Engineer: The target is a DUF4890 domain-containing protein from Flavobacteriaceae: MKKLIFVIIICLSTTIQAQTDKNAQNVADKMTEVMDLSDTQSKKVFEMLSERNKERRELKAKYGSDKEGFKVEAKKVEQQFNKNLRNFVGNEKMKMWAKYRNELKVK

The starting binder is this nanobody: QVQLAETGGGLVQPGGARTLSCAASESTSDDYDMGWYRQAPGKPRELVAEIKFYGDLKYGDSLKGRFTISRDNAANTVNLQMNNLAPEDTALYYCNALPSGYRIPESYWGQGTQVTVSS

Here is the predicted structure of the unmutated complex.
Amino acid sequence: MKKLIFVIIICLSTTIQAQTDKNAQNVADKMTEVMDLSDTQSKKVFEMLSERNKERRELKAKYGSDKEGFKVEAKKVEQQFNKNLRNFVGNEKMKMWAKYRNELKVK
Amino acid sequence: QVQLAETGGGLVQPGGARTLSCAASESTSDDYDMGWYRQAPGKPRELVAEIKFYGDLKYGDSLKGRFTISRDNAANTVNLQMNNLAPEDTALYYCNALPSGYRIPESYWGQGTQVTVSS
């Protein structure tokens, strides 16, 4: 029982990671387009997005129905991701991404 | 695809108050930033208020603390309390949902509800 449950958890984690990687790749492609990223930058951004998405999935699993606990920790994950992304791509490219997102809400 | 429906608009006298409600077709609490925007005739659409999926709030600069956004997760609604309304607040008010960055950003909009402030 314990060994079978452990194997199932590992398999589920691998499947969830593959699904998140597809979503992370789609977002990385959009960021590449909007921020005019090089192939090298695009690959690194994909890795950063994949890690952020993994962290959010882990938080959702850990906190379950505890929405307030989830929100507190999810905010930290987003803030750290944005800080790391800004450090990697620079302020000008971050402004391009922010402009794109804002245009979805006001144009 | 989330669908949004605004209610609560109408005619109101200057100095009055009104609550707008945005009903979502599914839960938005974990994965969407939700917001209220408005567009007056001849003006661009502008932010009124936004609530991030993690709870942080943002308000448009011109509103001077008169408006309050809140989220009711049990009802799947996002509400906008508007106080001390003035003719300048006359506009079509729209609800917006934007994925929190887990998926490609794509805005979902309601049809809008008209608020008219007149004597």
């Amino acid at each position: 029982m314990k060994k079978l449950i452990f194997v199932i958890i590992i398999c589920l984690s691998t499947t969830i990671q593959a699904q998140t990687d597809k979503n992370a790749q789609n977002v990385a492609d959009k960021m590449t387009e909007v921020m005019d990223l090089s192939d090298t930058q695009s690959k690194k951004v994909f890795e950063m997005l994949s890690e952020r998405n993994k962290e959010r999935r882990e938080l959702k699993a850990k906190y379950g129905s505890d929405k307030e606990g989830f929100k507190v920790e999810a905010k930290k994950v987003e803030q750290q991701f944005n800080k790391n992304l800004r450090n990697f791509v620079g302020n000008e490219k971050m402004k391009m991404w922010a402009k794109y997102r804002n245009e979805l809400k006001v144009k | 695809q989330v669908q949004l429906a605004e209610t609560g608009g109408g005619l109101v006298q200057p100095g009055g108050a009104r609550t707008l409600s945005c009903a979502a077709s599914e839960s938005t609490s974990d994965d969407y930033d939700m917001g209220w925007y408005r567009q007056a005739p001849g003006k661009p659409r502008e932010l009124v208020a936004e609530i991030k999926f993690y709870g942080d709030l943002k308000y448009g600069d011109s509103l001077k603390g008169r408006f309050t956004i809140s989220r009711d997760n049990a009802a799947n609604t996002v509400n906008l309390q508007m106080n001390n309304l003035a003719p300048e607040d006359t506009a079509l008010y729209y609800c917006n949902a934007l994925p929190s960055g887990y998926r490609i950003p794509e805005s979902y909009w309601g049809q809008g509800t008209q608020v008219t402030v007149s004597s």

How does it sit, numbering each chain sequentially?

Analyst: It lies across a largely helical, basic surface. In CDR1, D30, D31 and D33 form salt bridges to target K67, R56/K60 and R101, respectively. In CDR2, F53 and Y54 rest against the target's F70–E78 stretch, while E50 and D56 pair with target K105 and K75. CDR3 reaches from target N23 and R52 to W97 and L104, and framework residues cover target K105 and V106. All structures and binding changes here are predictions, not measurements.

Engineer: What does D30T/L98M/R103K/S107L do?

Analyst: It is predicted to weaken binding relative to the start. In CDR1, T30 meets target F70 but gives up the K67 salt bridge. In CDR3, L107 cannot keep serine's hydrogen bond to the backbone of target L104, and M98 moves off that leucine. These losses may outweigh the new contacts with target R101.

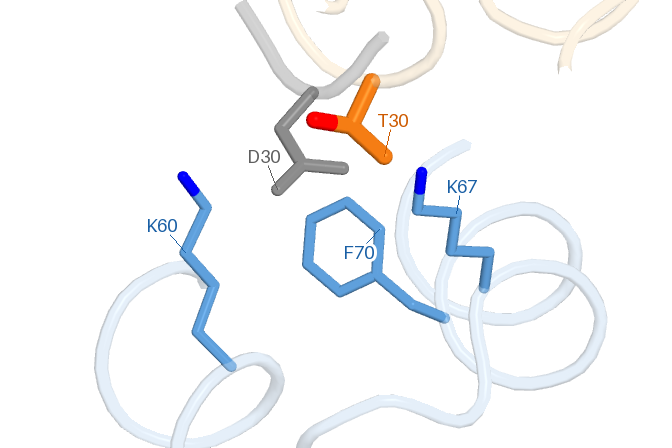
D30T is shown near target K60, K67 and F70, with the old side chain gray, the new one orange and target residues blue. Here and below, any dashes link polar atoms that lie close in one sampled model; the text counts only contacts that most of the models share.

Engineer: And D31L/G101Y/I104A?

Analyst: The predicted effect is strongly negative. Binder L31 loses the salt bridges to target R56 and K60. In CDR3, Y101 leaves target R52 for E78 and R101, and the small A104 no longer rests on target N26. Any of these could contribute.

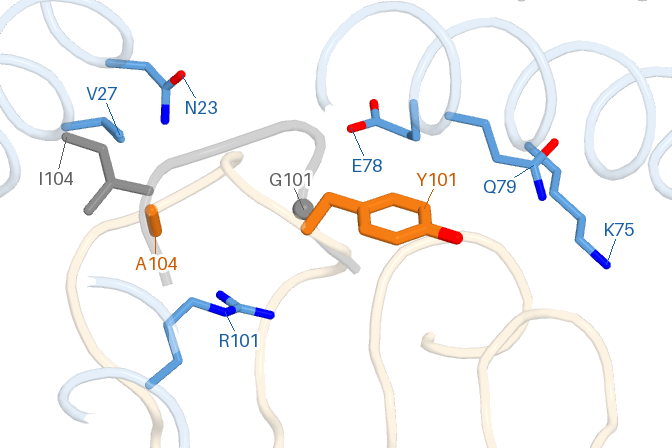
G101Y/I104A is shown near target N23, V27, E78 and R101, with the old binder overlaid on the new pose.

Engineer: What about D30Q/F53Y/Y102K/S107T?

Analyst: This mutant is predicted to weaken binding greatly. Binder Y53 gains hydrogen bonds to target R52 and E78, but in CDR3, K102 loses tyrosine's packing against target N23 and N53, and T107 loses the hydrogen bond to target L104.

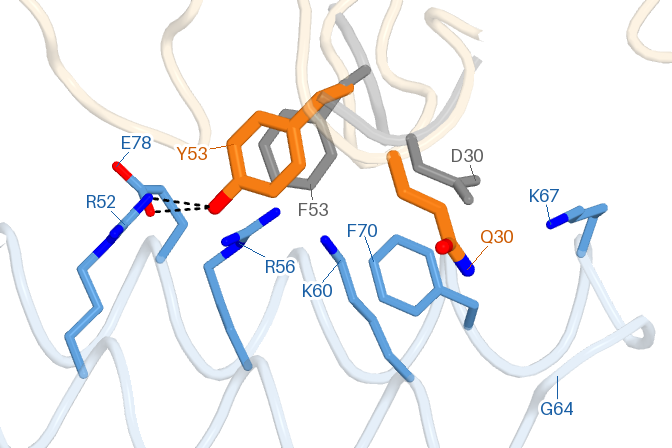
F53Y and D30Q appear with target R52, R56, K60, F70 and E78.

Engineer: How does P99T fare in CDR3?

Analyst: Its predicted effect is positive, making this the current lead. Proline only grazes target R101, whereas threonine makes a backbone hydrogen bond to it. Binder Y102 also gains contacts with target R52 and E78, although F53 loses some packing. Removing proline's ring may let the loop settle differently.

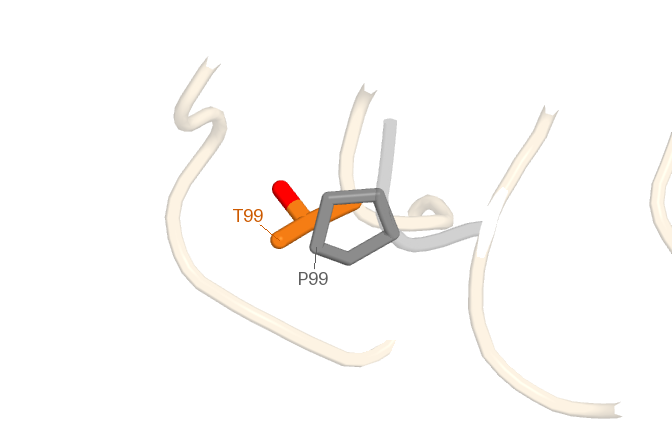
P99T is shown in close-up.

Engineer: What if D30Q alone is added?

Analyst: The predicted effect is neutral, so it is not kept. Glutamine retains the backbone hydrogen bond to target R56 and exchanges a salt bridge with target K60 for packing on F70, apparently an even trade.

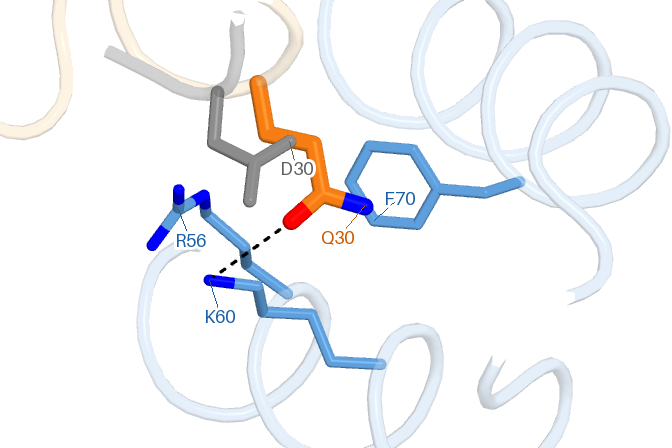
D30Q appears beside target R56, K60 and F70.

Engineer: And D56E/Y102R/R103E?

Analyst: Predicted binding hardly changes, and the lead stands. Binder E56 loses the salt bridge to target K75, R102 brings positive charge near target R56, and E103 remains peripheral. Added packing by binder F53 may compensate.

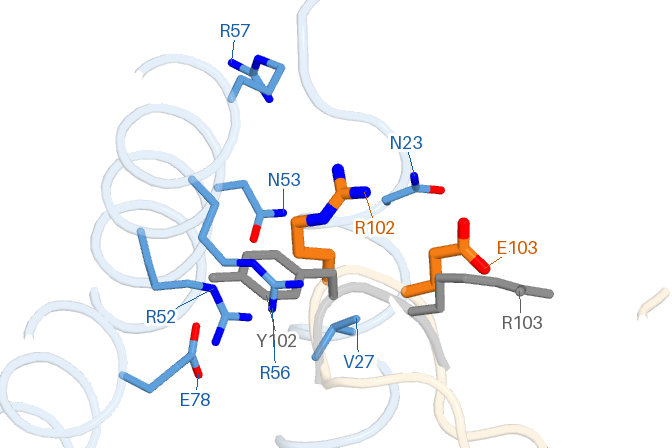
Y102R/R103E is drawn with target N23, V27, N53 and R56.

Engineer: What does I104P do in CDR3?

Analyst: It leaves predicted binding about the same and is not adopted. Proline keeps isoleucine's contact with target N26 and adds V27, so the ring seems to fit without a clear benefit.

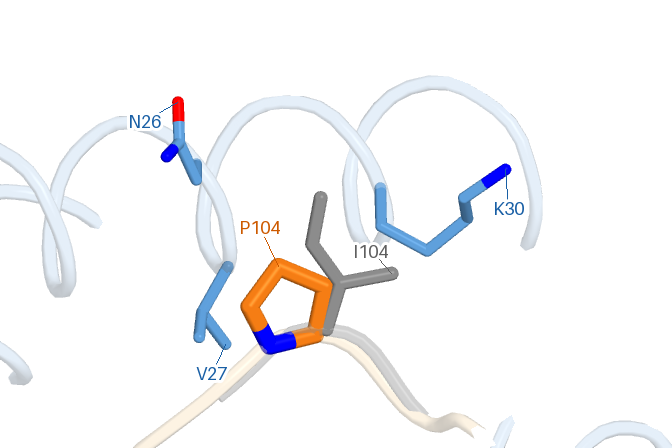
I104P appears near target N26, V27 and K30.

Engineer: How about S100W in the same loop?

Analyst: The predicted effect is negative. Serine only brushes target R101, while tryptophan reaches target E78. However, binder Y54 loses its packing on that glutamate and Y102 leaves target R52, suggesting that the bulky ring displaces useful neighbours.

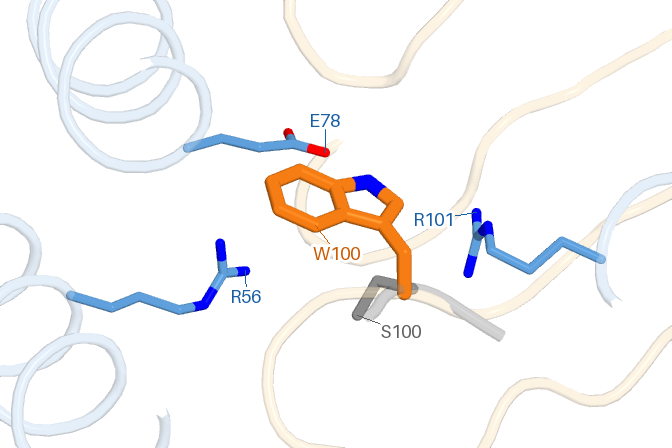
S100W is shown with target R56, E78 and R101.

Engineer: And P105L?

Analyst: This substitution is predicted to weaken binding. Leucine keeps proline's contacts with target W97, Y100 and R101 and adds L104, yet binder Y102 loses its hold on target R52 and E78. Proline may be shaping the rest of CDR3.

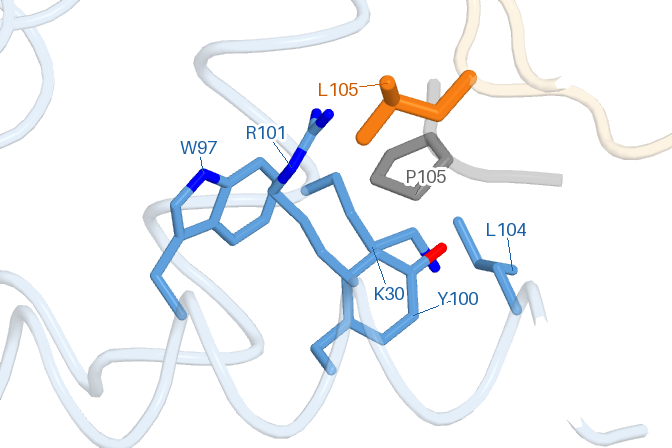
P105L appears among target W97, Y100, R101 and L104.

Engineer: What happens with D33N/F53L/L98H/S100N?

Analyst: Predicted binding weakens sharply. In CDR2, L53 loses phenylalanine's packing on target E78. In CDR3, H98 keeps target K105 but loses R101 and L104. Binder positions 33 and 100 have little contact before or after, so lost packing is the likelier cause.

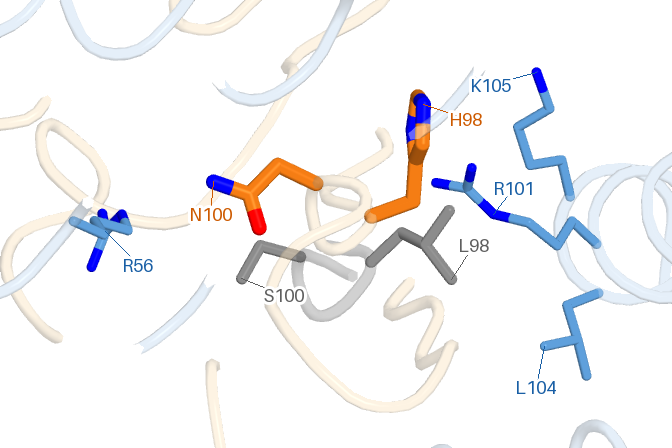
L98H/S100N is drawn beside target R56, R101, L104 and K105.

Engineer: What about I104D?

Analyst: Its predicted effect is negative. Aspartate still lies against target N26, so the contacts explain little. Since proline is tolerated here, the cost may come from partly burying a charge.

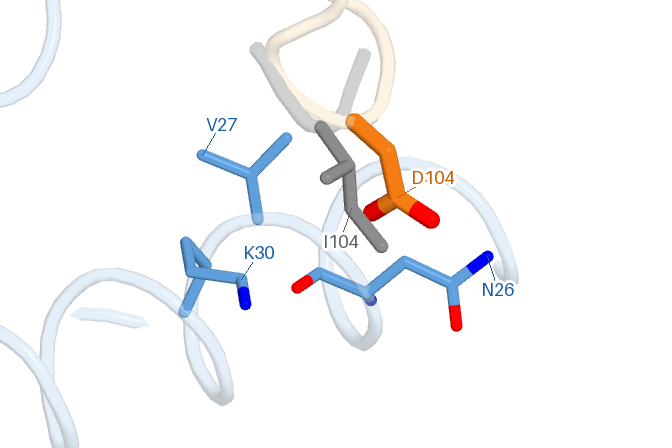
I104D is shown near target N26, V27 and K30.

Engineer: And Y102P/P105T/S107D, all in CDR3?

Analyst: The mutant is predicted to weaken binding greatly. It replaces the side chains that meet target N53, W97 and L104 in the current lead. Its modelled placement is too uncertain to say what the new ones touch.

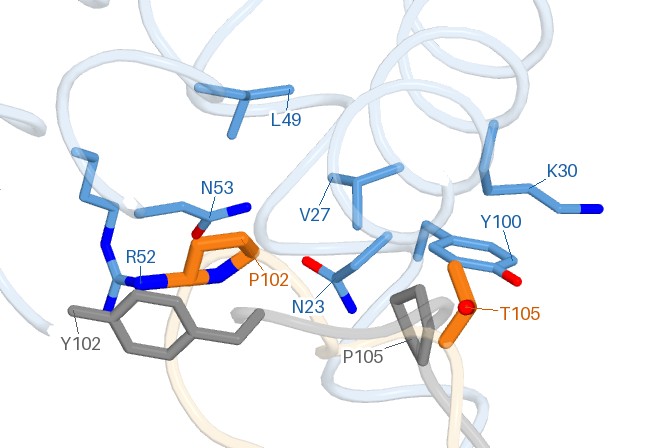
Y102P/P105T appears with target N23, V27, R52, N53 and Y100.

Engineer: How does Y54S/G101A/S107N fare?

Analyst: The predicted effect is strongly negative. In CDR2, S54 loses the ring that lies against target K75 and E78. Binder A101 bonds through its backbone to target W97 instead of R52, while N107 keeps its hydrogen bond to target L104 but loses packing. The whole pose shifts, perhaps because it relies on the ring or on glycine's flexibility.

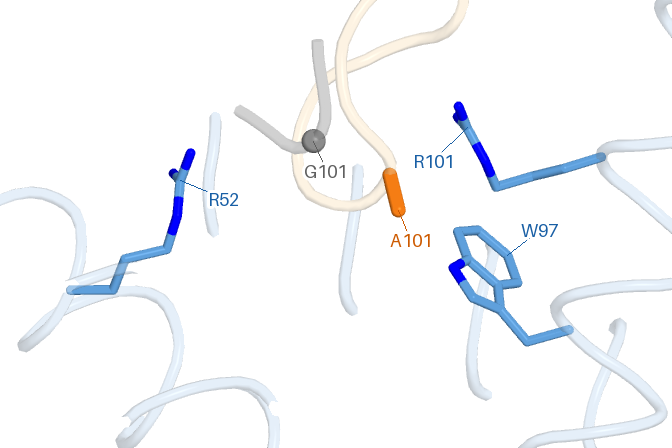
G101A is drawn with target R52, W97 and R101.

Engineer: What does L98F/R103K/S107A do?

Analyst: It is predicted to strengthen binding and becomes the current lead. Binder F98 meets target R101, L104 and K105 as leucine does, K103 stays peripheral, and A107 gives up the hydrogen bond to target L104. The broader aromatic face may cover those long side chains better, but no single CDR3 substitution can be credited.

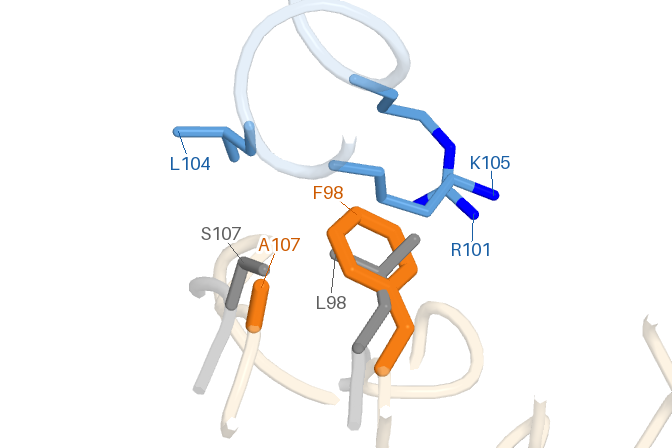
L98F/S107A appears beside target R101, L104 and K105.

Engineer: What about D30Q/L57I/Y102E/I104P?

Analyst: The predicted effect is positive, and this mutant takes over as the current lead. Binder E102 gives up tyrosine's packing on target R52 and R56 but forms a salt bridge with R57, despite lying near the target's acidic D21. Binder Q30 gains target F70 while losing the K67 salt bridge, P104 gains target V27, and I57 in CDR2 has no lasting contact. D30Q and I104P are each neutral on the earlier lead, which points toward the new salt bridge without isolating it.

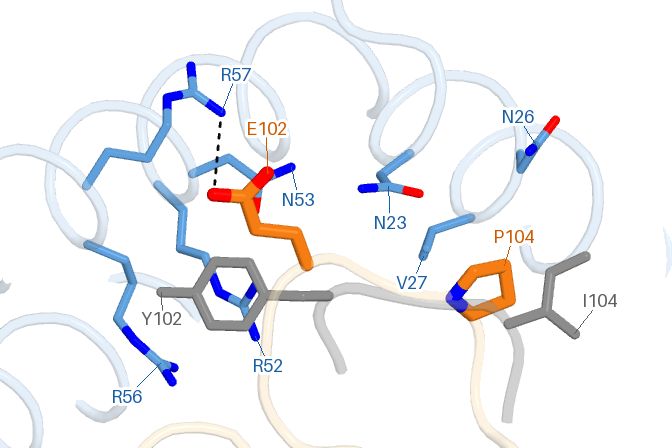
Y102E/I104P is shown with target N23, N26, V27, N53 and R57.

Engineer: And S29G in CDR1?

Analyst: Predicted binding is essentially unchanged, so serine stays. Glycine loses the hydrogen bond to target K67, which suggests that this bond contributes little.

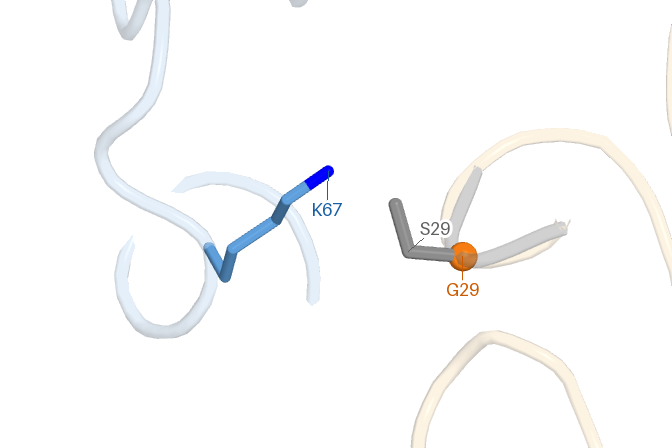
S29G appears next to target K67.

Engineer: What happens with D31G/E50Q/F53H/T99N?

Analyst: It is predicted to weaken binding severely. The mutant removes the charges paired with target R56, K60 and K105 and puts a more polar ring where phenylalanine meets target F70 and A74. These are plausible causes, but no reliable pose shows the new contacts.

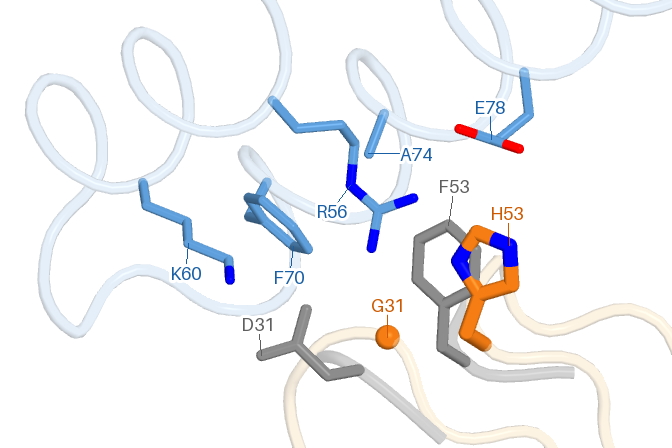
F53H and D31G are overlaid on the earlier design's pose, near target R56, K60, F70, A74 and E78.

Engineer: Which design is best overall?

Analyst: The one carrying D30Q/L57I/L98F/P99T/Y102E/R103K/I104P/S107A, which has a confidently modelled interface and is predicted to bind far better than the start: QVQLAETGGGLVQPGGARTLSCAASESTSQDYDMGWYRQAPGKPRELVAEIKFYGDIKYGDSLKGRFTISRDNAANTVNLQMNNLAPEDTALYYCNAFTSGEKPPEAYWGQGTQVTVSS

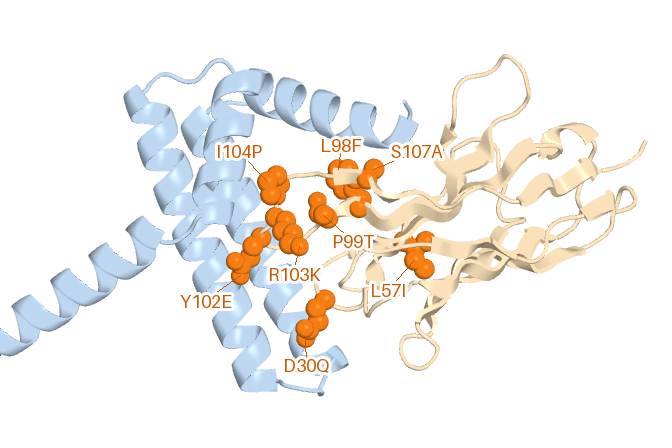
The final complex shows the target in pale blue and the binder in pale orange, with side chains that differ from the start as orange spheres.

Engineer: What does this target want from a binder?

Analyst: The predictions favor acids placed against its basic residues: binder D31 against target R56 and K60, E50 against target K105, D56 against target K75, and E102 against target R57. They also favor designs with aromatic rings at binder positions 53, 54 and 98, lying along the helices. In CDR3 they prefer threonine over proline at 99, small residues at 100 and 101, isoleucine or proline at 104, and proline at 105. They argue against tryptophan at 100, aspartate at 104 and leucine at 105. Removing binder D31 or replacing the CDR2 rings also looks costly, though that evidence comes only from combined substitutions.